# Design review: a nanobody against a phosphonate transporter

The starting design is a 115-residue nanobody (VHH) that has no reliable predicted placement on its target, a phosphonate transporter from Pseudomonadota. The target sequence may represent one domain of that protein. All structures here are computed, and all outcomes are judged from modelled interfaces rather than measured.

Target sequence: MSDVERDALPFGIVGFPADTTVQVYNATEARLSGLDRASVMGVPFFEAVAQCMNNFMVAQRFEEEPEIDDIVPYVLTLRMRPTKVRLRLLASPETARRYVLIER

Starting nanobody: QVQLVESGGGLVQAGGSLRLSCAASGFTSSIDYMAWYRQAPGKEREWVAAIIIVGGVTKYADSVKGRFTISRDNAKNTVYLQMNSLKPEDTAVYYCYVDADSSYWGQGTQVTVSA

Structure prediction before any mutation:
């Protein structure tokens, strides 16, 4: 059963360290992306999961900027359908894990 | 063993305030985020607020923005929900939620707002 085991957040959360391998992938993002958490965990995020973000607007910022807290309007092309989103990019030099929050 | 213990619920008049607490203990994995949900009688459980541990980023449901504030005590693994300007519509059982290696739920605390 049950509703108590489901993540019902209205936004996606993806977390990864510097090598971008996925460590966090919440139930909301899995449902909306259509990808199982099991198939995504441990996989390089920008190279293999979300190639539409593997560019200077998103992925390169995590390589070049030690500290990020920024909202980026974006168009995802996951599932071959353009979707307008708001990405919130989070990185800090004090923590190993970075995050992308995805509001649809 | 993982434990989530909510406290701070009760009866309050409309316009009043309450502060809910959720003490999290027994976690061996790092916590990714903590949240509050609520469930009114006859309704589905709905999300209220969340705090992402990295960066302290907070998010709120539209129905509570400007009235509720989620915060965390870094030293104690405790999350709070400050609820101001309470309305009868806020009446519900409030549940603490922690996302770590799994999804963890508290047993809930009742908040009742009288007109």
């Amino acid at each position: 059963m049950s509703d108590v085991e489901r993540d019902a957040l209205p936004f996606g959360i993806v977390g990864f360290p510097a090598d971008t391998t996925v460590q966090v992938y919440n139930a909301t993002e899995a449902r909306l992306s259509g990808l199982d958490r099991a198939s995504v965990m441990g996989v390089p995020f920008f190279e293999a999961v979300a190639q539409c973000m593997n560019n200077f607007m998103v992925a390169q910022r995590f390589e070049e900027e030690p500290e990020i807290d920024d909202i980026v309007p974006y168009v995802l092309t996951l599932r071959m359908r353009p979707t307008k989103v708001r990405l919130r990019l989070l990185a800090s030099p004090e923590t190993a894990r970075r995050y992308v929050l995805i509001e649809r | 063993q993982v434990q989530l213990v909510e406290s701070g619920g009760g009866l309050v008049q409309a316009g009043g305030s309450l502060r809910l607490s959720c003490a999290a203990s027994g976690f061996t994995s790092s916590i990714d985020y903590m949240a509050w949900y609520r469930q009114a009688p006859g309704k589905e459980r709905e999300w209220v607020a969340a705090i992402i541990i990295v960066g302290g980023v907070t998010k709120y449901a539209d129905s509570v923005k400007g009235r509720f504030t989620i915060s965390r005590d870094n030293a104690k693994n405790t999350v709070y929900l400050q609820m101001n300007s309470l309305k009868p519509e806020d009446t519900a059982v409030y549940y603490c939620y922690v996302d770590a290696d799994s999804s963890y739920w508290g047993q809930g605390t009742q908040v009742t707002v009288s007109a």

Residues are numbered sequentially along each chain, not by an antibody scheme. Each trial makes one substitution in the reference, meaning the best design up to that point.

## Trial 1: Asp32→Met

Consider Asp32→Met, which is predicted to hurt binding. It replaces an acid in the binder's CDR1 with a flexible hydrophobic chain. Neither version docks convincingly, so contacts cannot explain the decline. The starting design remains the reference.

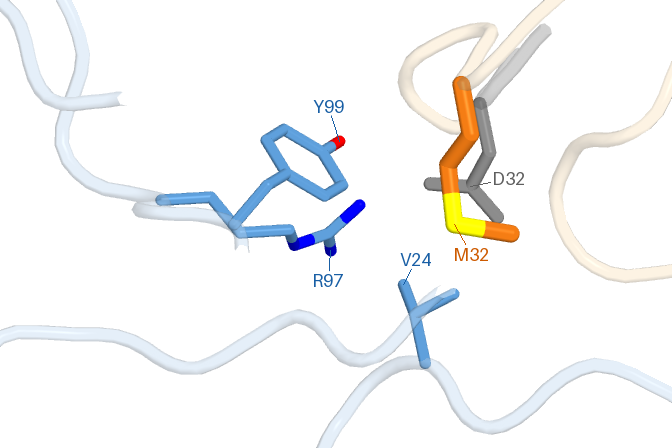
Asp32→Met near target Val24, Arg97 and Tyr99, with the old side chain gray, the new one orange and target residues blue. Throughout, dashed lines are the polar contacts of just the one model drawn; the description keeps to bonds found in a majority of the models.

## Trial 2: Val54→Ile

With Val54→Ile built into CDR2, the target is expected to find the nanobody a looser partner. The side chain grows by a carbon, but the placement stays uncertain and offers no structural reason. Valine stays.

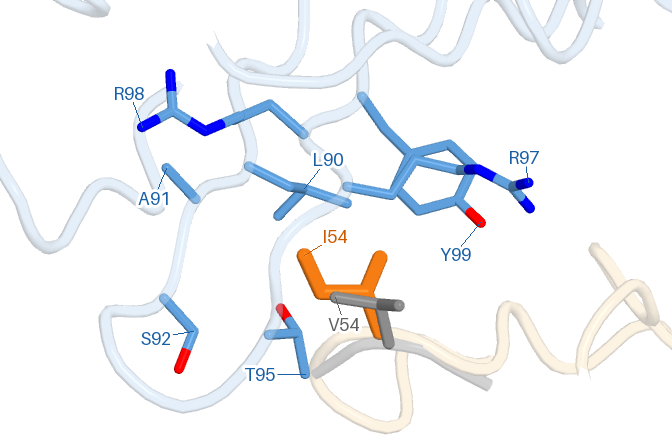
Val54→Ile with target Leu90, Ser92, Arg97 and Tyr99.

## Trial 3: Asp32→Tyr

The Asp32→Tyr variant is modelled as affinity-lowering. An aromatic ring at this CDR1 position does no more than methionine to settle the binder, and again there are no trustworthy contacts to interpret. Aspartate stays.

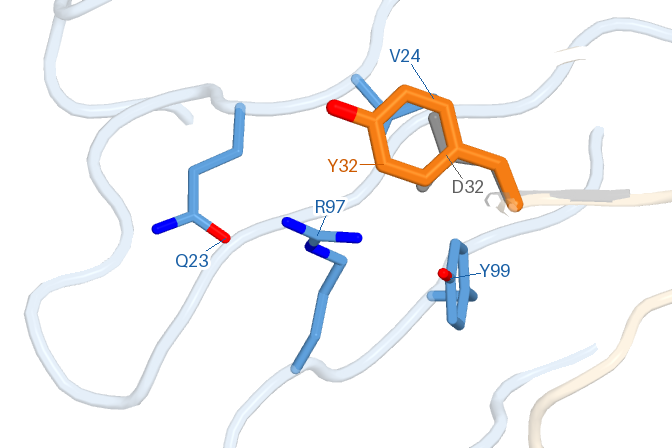
Asp32→Tyr with target Gln23, Val24, Arg97 and Tyr99.

## Trial 4: Lys59→Met

Against this target, Lys59→Met makes for a better predicted binder. The nanobody now takes up a credible position, with Met59 of CDR2 resting against Phe11 in a target loop. Methionine suits an aromatic neighbour, although without a dependable earlier structure it is unclear what it offers over lysine. This variant becomes the reference.

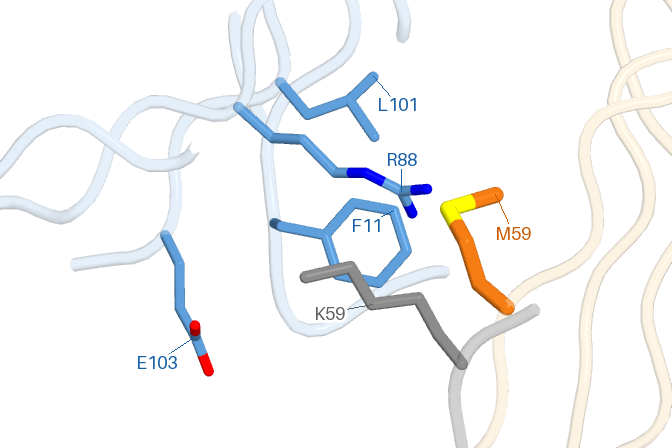
Lys59→Met with target Phe11, Arg88, Leu101 and Glu103.

## Trial 5: Val57→Tyr

With Val57→Tyr, predicted binding is greatly enhanced. Valine at this CDR2 position touches target Leu90, whereas tyrosine spans both Leu90 and Tyr99. Binder Met59 also picks up target Leu101. These target residues form a hydrophobic patch on strands, which a broad ring probably covers better than a short branched side chain. Tyr57 joins Met59 in the reference.

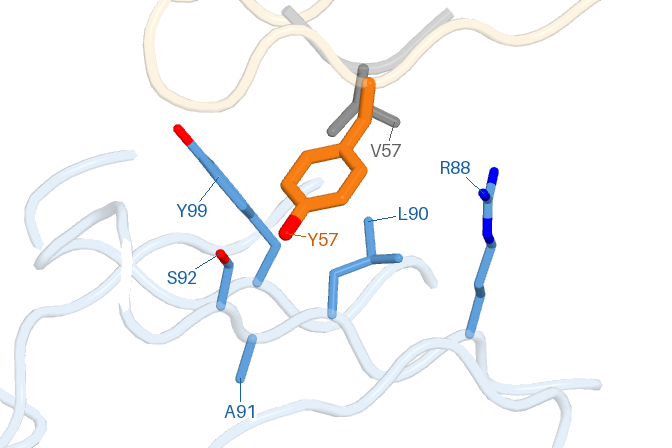
Val57→Tyr with target Arg88, Leu90, Ala91, Ser92 and Tyr99.

## Trial 6: Tyr57→Phe

The computed verdict on Tyr57→Phe is a roughly equivalent binder. Phenylalanine keeps target Leu90 and Tyr99 and adds Ala91. Elsewhere, target Arg37 gains a salt bridge with binder Asp32 and a hydrogen bond to the backbone of binder Ala100. The tie suggests that the ring matters more than its hydroxyl in this setting. The reference keeps tyrosine.

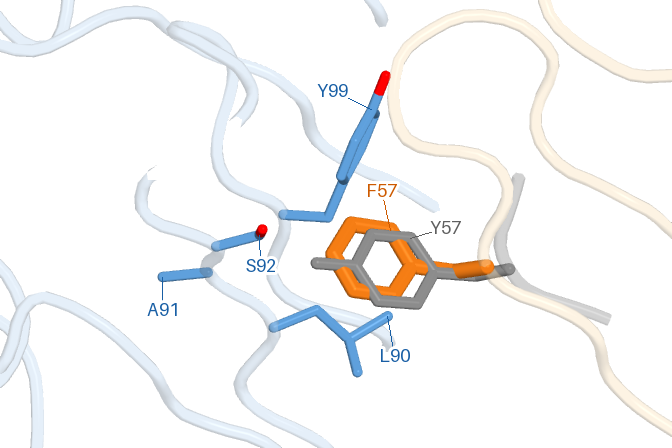
Tyr57→Phe with target Leu90, Ala91, Ser92 and Tyr99.

## Trial 7: Ile52→Met

Take Ile52→Met, which is predicted to hurt binding badly. In CDR2, isoleucine sits against target Ile13 and Tyr99. Methionine keeps Tyr99 but trades Ile13 for Leu90 and Leu101, and the nanobody moves. Binder Asp32 leaves target Val24 for Arg97 and Tyr99, while binder Val54 loses its backbone hydrogen bond to target Tyr99 and binder Tyr57 loses contact with the same residue. The compact, branched isoleucine probably holds CDR2 in register, and it is retained.

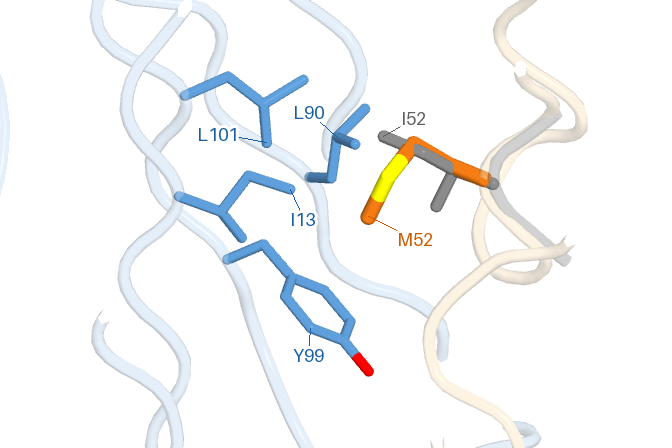
Ile52→Met, with the old binder overlaid on the new pose, beside target Ile13, Leu90, Tyr99 and Leu101.

## Trial 8: Gly55→Met

Introducing Gly55→Met into CDR2 is expected to give the target a looser partner. Glycine only grazes target Thr95, while methionine reaches Leu90, Ala91 and Tyr99. The binder repositions, and its Tyr57 turns from target Tyr99 toward Arg88. Binder Asp32 gains a salt bridge with target Arg97, but binder Ile52 leaves target Ile13 and the Val54 backbone hydrogen bond is lost. The added side chain seems to disturb a loop arrangement that glycine permits. Glycine stays.

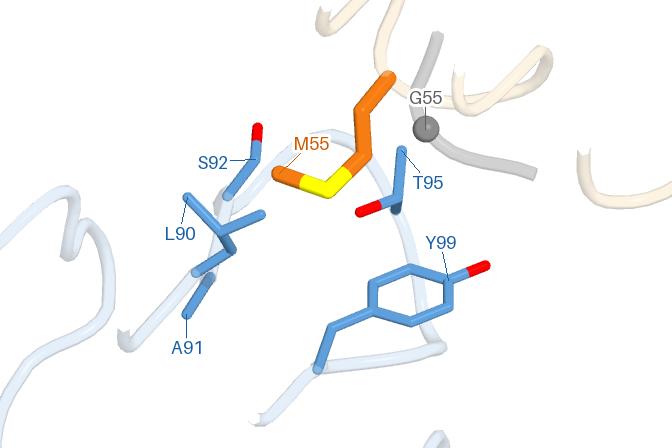
Gly55→Met with target Leu90, Ala91, Ser92, Thr95 and Tyr99.

## Trial 9: Met59→Lys

The reversion Met59→Lys is modelled as roughly affinity-preserving. Lysine still lies against target Phe11 and swaps the Leu101 contact for a salt bridge with Glu103. Binder Ile52 takes up target Leu101, binder Asp32 pairs with target Arg97, and binder Tyr37 hydrogen-bonds to the backbone of target Ala8. Methionine's earlier advantage therefore appears to depend on context, fading once Tyr57 is present. The reference keeps Met59.

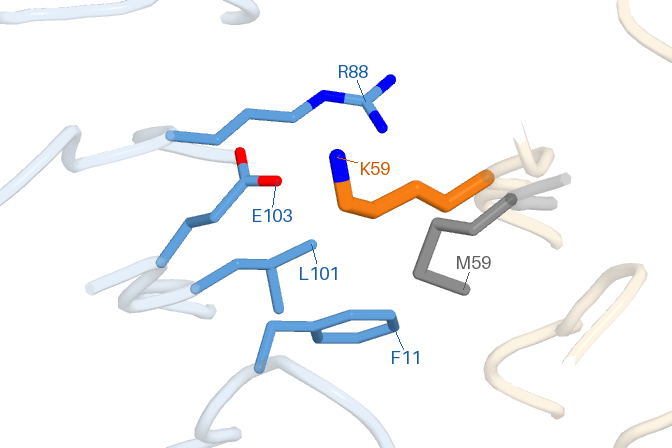
Met59→Lys with target Phe11, Arg88, Leu101 and Glu103.

## Trial 10: Tyr57→Arg

Tyr57→Arg makes for a far worse binder in the prediction. Arginine keeps target Leu90 and forms a salt bridge with Asp69, but it gives up Tyr99 and brings its positive charge close to the target's Arg88. The ion pair apparently cannot repay the lost ring and the likely repulsion. Tyrosine stays.

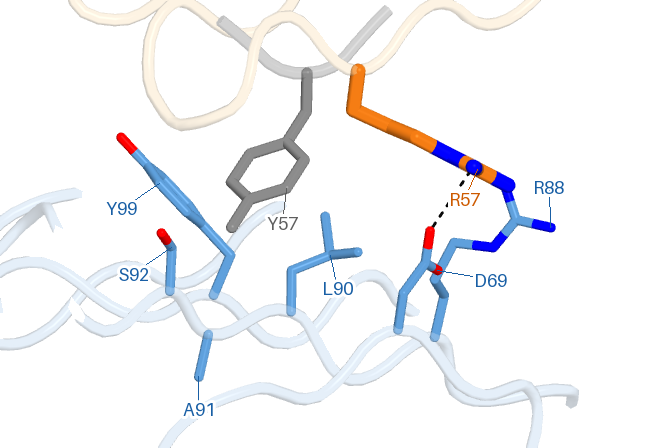
Tyr57→Arg with target Asp69, Arg88, Leu90 and Tyr99.

## Trial 11: Tyr57→Glu

With Tyr57→Glu, computed binding is sharply diminished. Glutamate touches target Tyr99 but loses Leu90, and the binder slips. Its Asp32 exchanges target Val24 for a salt bridge with Arg37. In the framework, Tyr37 loses its hydrogen bond to the backbone of target Asp7, and Trp47 parts from target Leu9. Both charges fare poorly at position 57, consistent with a patch that prefers a ring. The reference is unchanged.

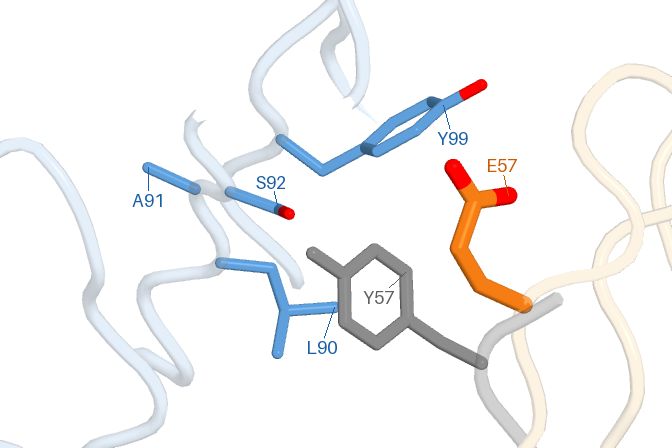
Tyr57→Glu with target Leu90, Ala91, Ser92 and Tyr99.

## Trial 12: Tyr33→Asp

For Tyr33→Asp, the predicted verdict is a severely impaired binder. This CDR1 tyrosine hydrogen-bonds to target Asp7 and lies against Leu9 and Ile13. Aspartate instead forms salt bridges with target Arg6 and Arg97, in a different binding arrangement altogether. The ring probably anchors the binder in a way those ion pairs cannot, and it is kept.

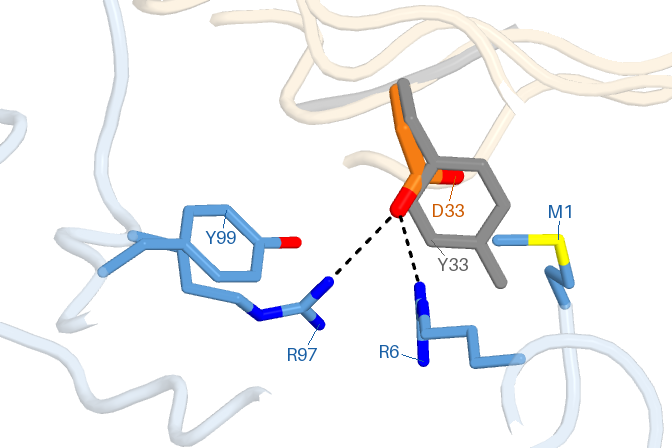
Tyr33→Asp, with the old binder overlaid on the new pose, beside target Met1, Arg6, Arg97 and Tyr99.

## Trial 13: Tyr97→Phe

Turn to Tyr97→Phe in the binder's CDR3, which is predicted to hurt binding. Tyrosine just brushes target Asp7, whereas phenylalanine meets Pro10 as the nanobody resettles. Binder Arg45 gains target Asp7 and Ala8, and binder Ile52 gains target Leu101. However, binder Tyr33 and Trp47 both leave target Leu9, and binder Tyr37 loses its hydrogen bond to target Asp7. These mixed changes do not clearly explain the decline. Tyrosine stays.

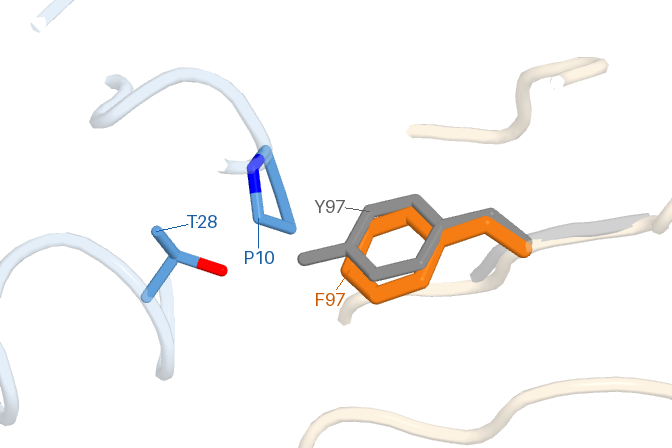
Tyr97→Phe, with the old binder overlaid on the new pose, beside target Pro10 and Thr28.

## Trial 14: Tyr57→Met

Given Tyr57→Met, the target is expected to find the nanobody a much looser partner. The ring that covers target Leu90 and Tyr99 is gone, and the binder no longer has a reliable placement. Hydrophobicity alone seems insufficient here, and a flat, rigid shape probably matters too. Tyr57 remains.

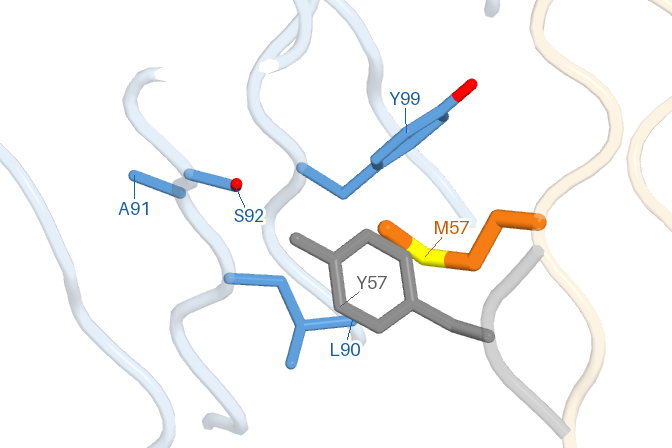
Tyr57→Met with target Leu90, Ala91, Ser92 and Tyr99.

## Trial 15: Tyr33→Lys

The Tyr33→Lys variant is modelled as strongly affinity-lowering. Lysine might in principle pair with target Asp7, but no credible complex emerges. Together with the aspartate result, this suggests that neither charge can replace the ring's contact with target Leu9 and Ile13. Tyr33 remains.

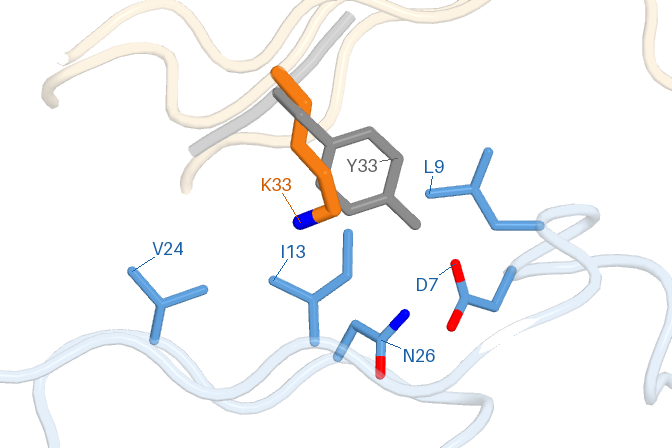
Tyr33→Lys with target Asp7, Leu9, Ile13, Val24 and Asn26.

## Trial 16: Gly55→Ser

Gly55→Ser makes for a far worse predicted binder. Glycine hardly contacts the target, only skimming Thr95, yet with serine the docking becomes uncertain. Since small and large replacements both lose ground, CDR2 may need backbone angles that glycine adopts most easily, though the contacts cannot confirm this. Glycine is kept.

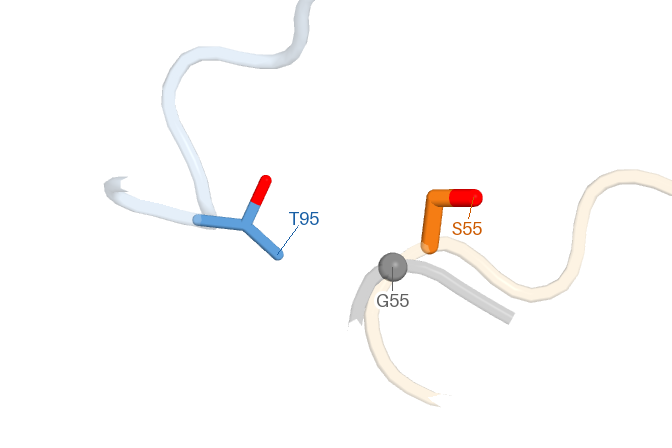
Gly55→Ser with target Thr95.

## Trial 17: Met59→Leu

With Met59→Leu, predicted binding is enhanced. Methionine lies against target Phe11 and Leu101, while leucine settles against Arg88 and Leu90, joining binder Tyr57 on the strand patch. The nanobody adjusts its position, and its Tyr37 loses the hydrogen bond to the backbone of target Asp7. Branched leucine may fit better between Leu90 and the nonpolar stem of Arg88. This variant becomes the reference.

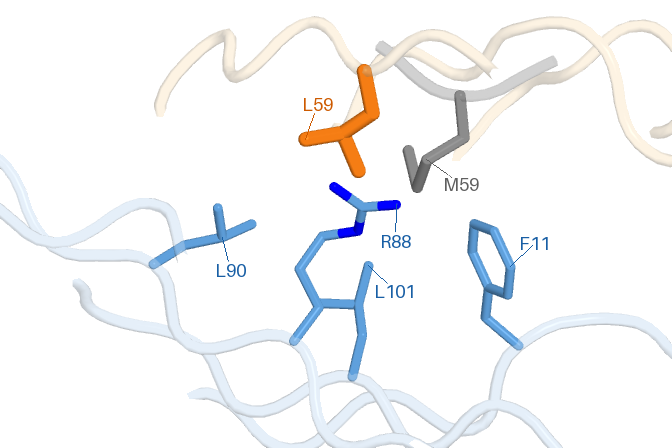
Met59→Leu with target Phe11, Arg88, Leu90 and Leu101.

## The final design

The best design carries Val57→Tyr and Lys59→Leu, the latter reached by way of methionine. It is predicted to bind far better than the start, and its modelled interface is confident.

Final nanobody: QVQLVESGGGLVQAGGSLRLSCAASGFTSSIDYMAWYRQAPGKEREWVAAIIIVGGYTLYADSVKGRFTISRDNAKNTVYLQMNSLKPEDTAVYYCYVDADSSYWGQGTQVTVSA

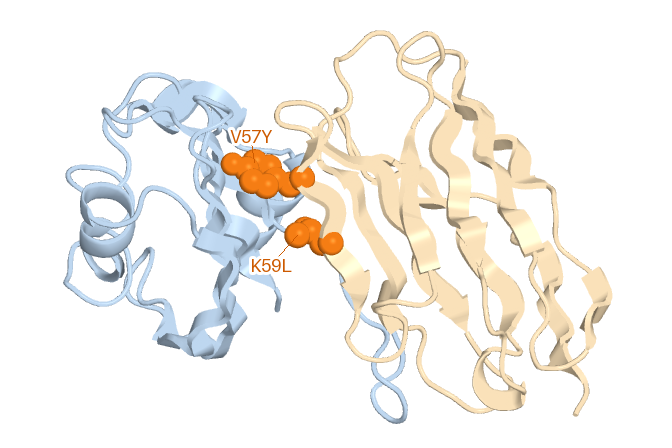
The whole final complex, with the target pale blue, the binder pale orange and the side chains that differ from the start as orange spheres.

## What this target wants

The predictions favor a CDR2 that covers the target's hydrophobic strand patch, above all with an aromatic ring at position 57. In the final model, binder Tyr57 contacts target Leu90, Ala91, Ser92, Thr95 and Tyr99 and hydrogen-bonds to the backbones of Ser92 and Arg97. Phenylalanine does about as well when tried alongside Met59. Position 59 is more tolerant, with leucine preferred. Branched Ile52 lies against target Tyr99 and Leu101, the backbone of Val54 hydrogen-bonds to target Tyr99, and position 55 is best left as glycine.

The predictions also favor keeping binder Tyr33, which finishes against target Phe11 and Ile13, and binder Tyr97, which meets target Pro10. Framework residues Tyr37, Glu44, Arg45, Trp47 and Trp105 line the target loop from Glu5 to Phe11, and binder Asp99 hydrogen-bonds to target Asn26 and Thr28. No trial tests these framework residues or Asp99.

The models argue against a charge at binder position 33 or 57, methionine at 52 or 57, and a side chain at 55. A new salt bridge is a poor guide on its own, since it never accompanies a predicted gain here, and it does not make up for losing either the Tyr33 or the Tyr57 ring.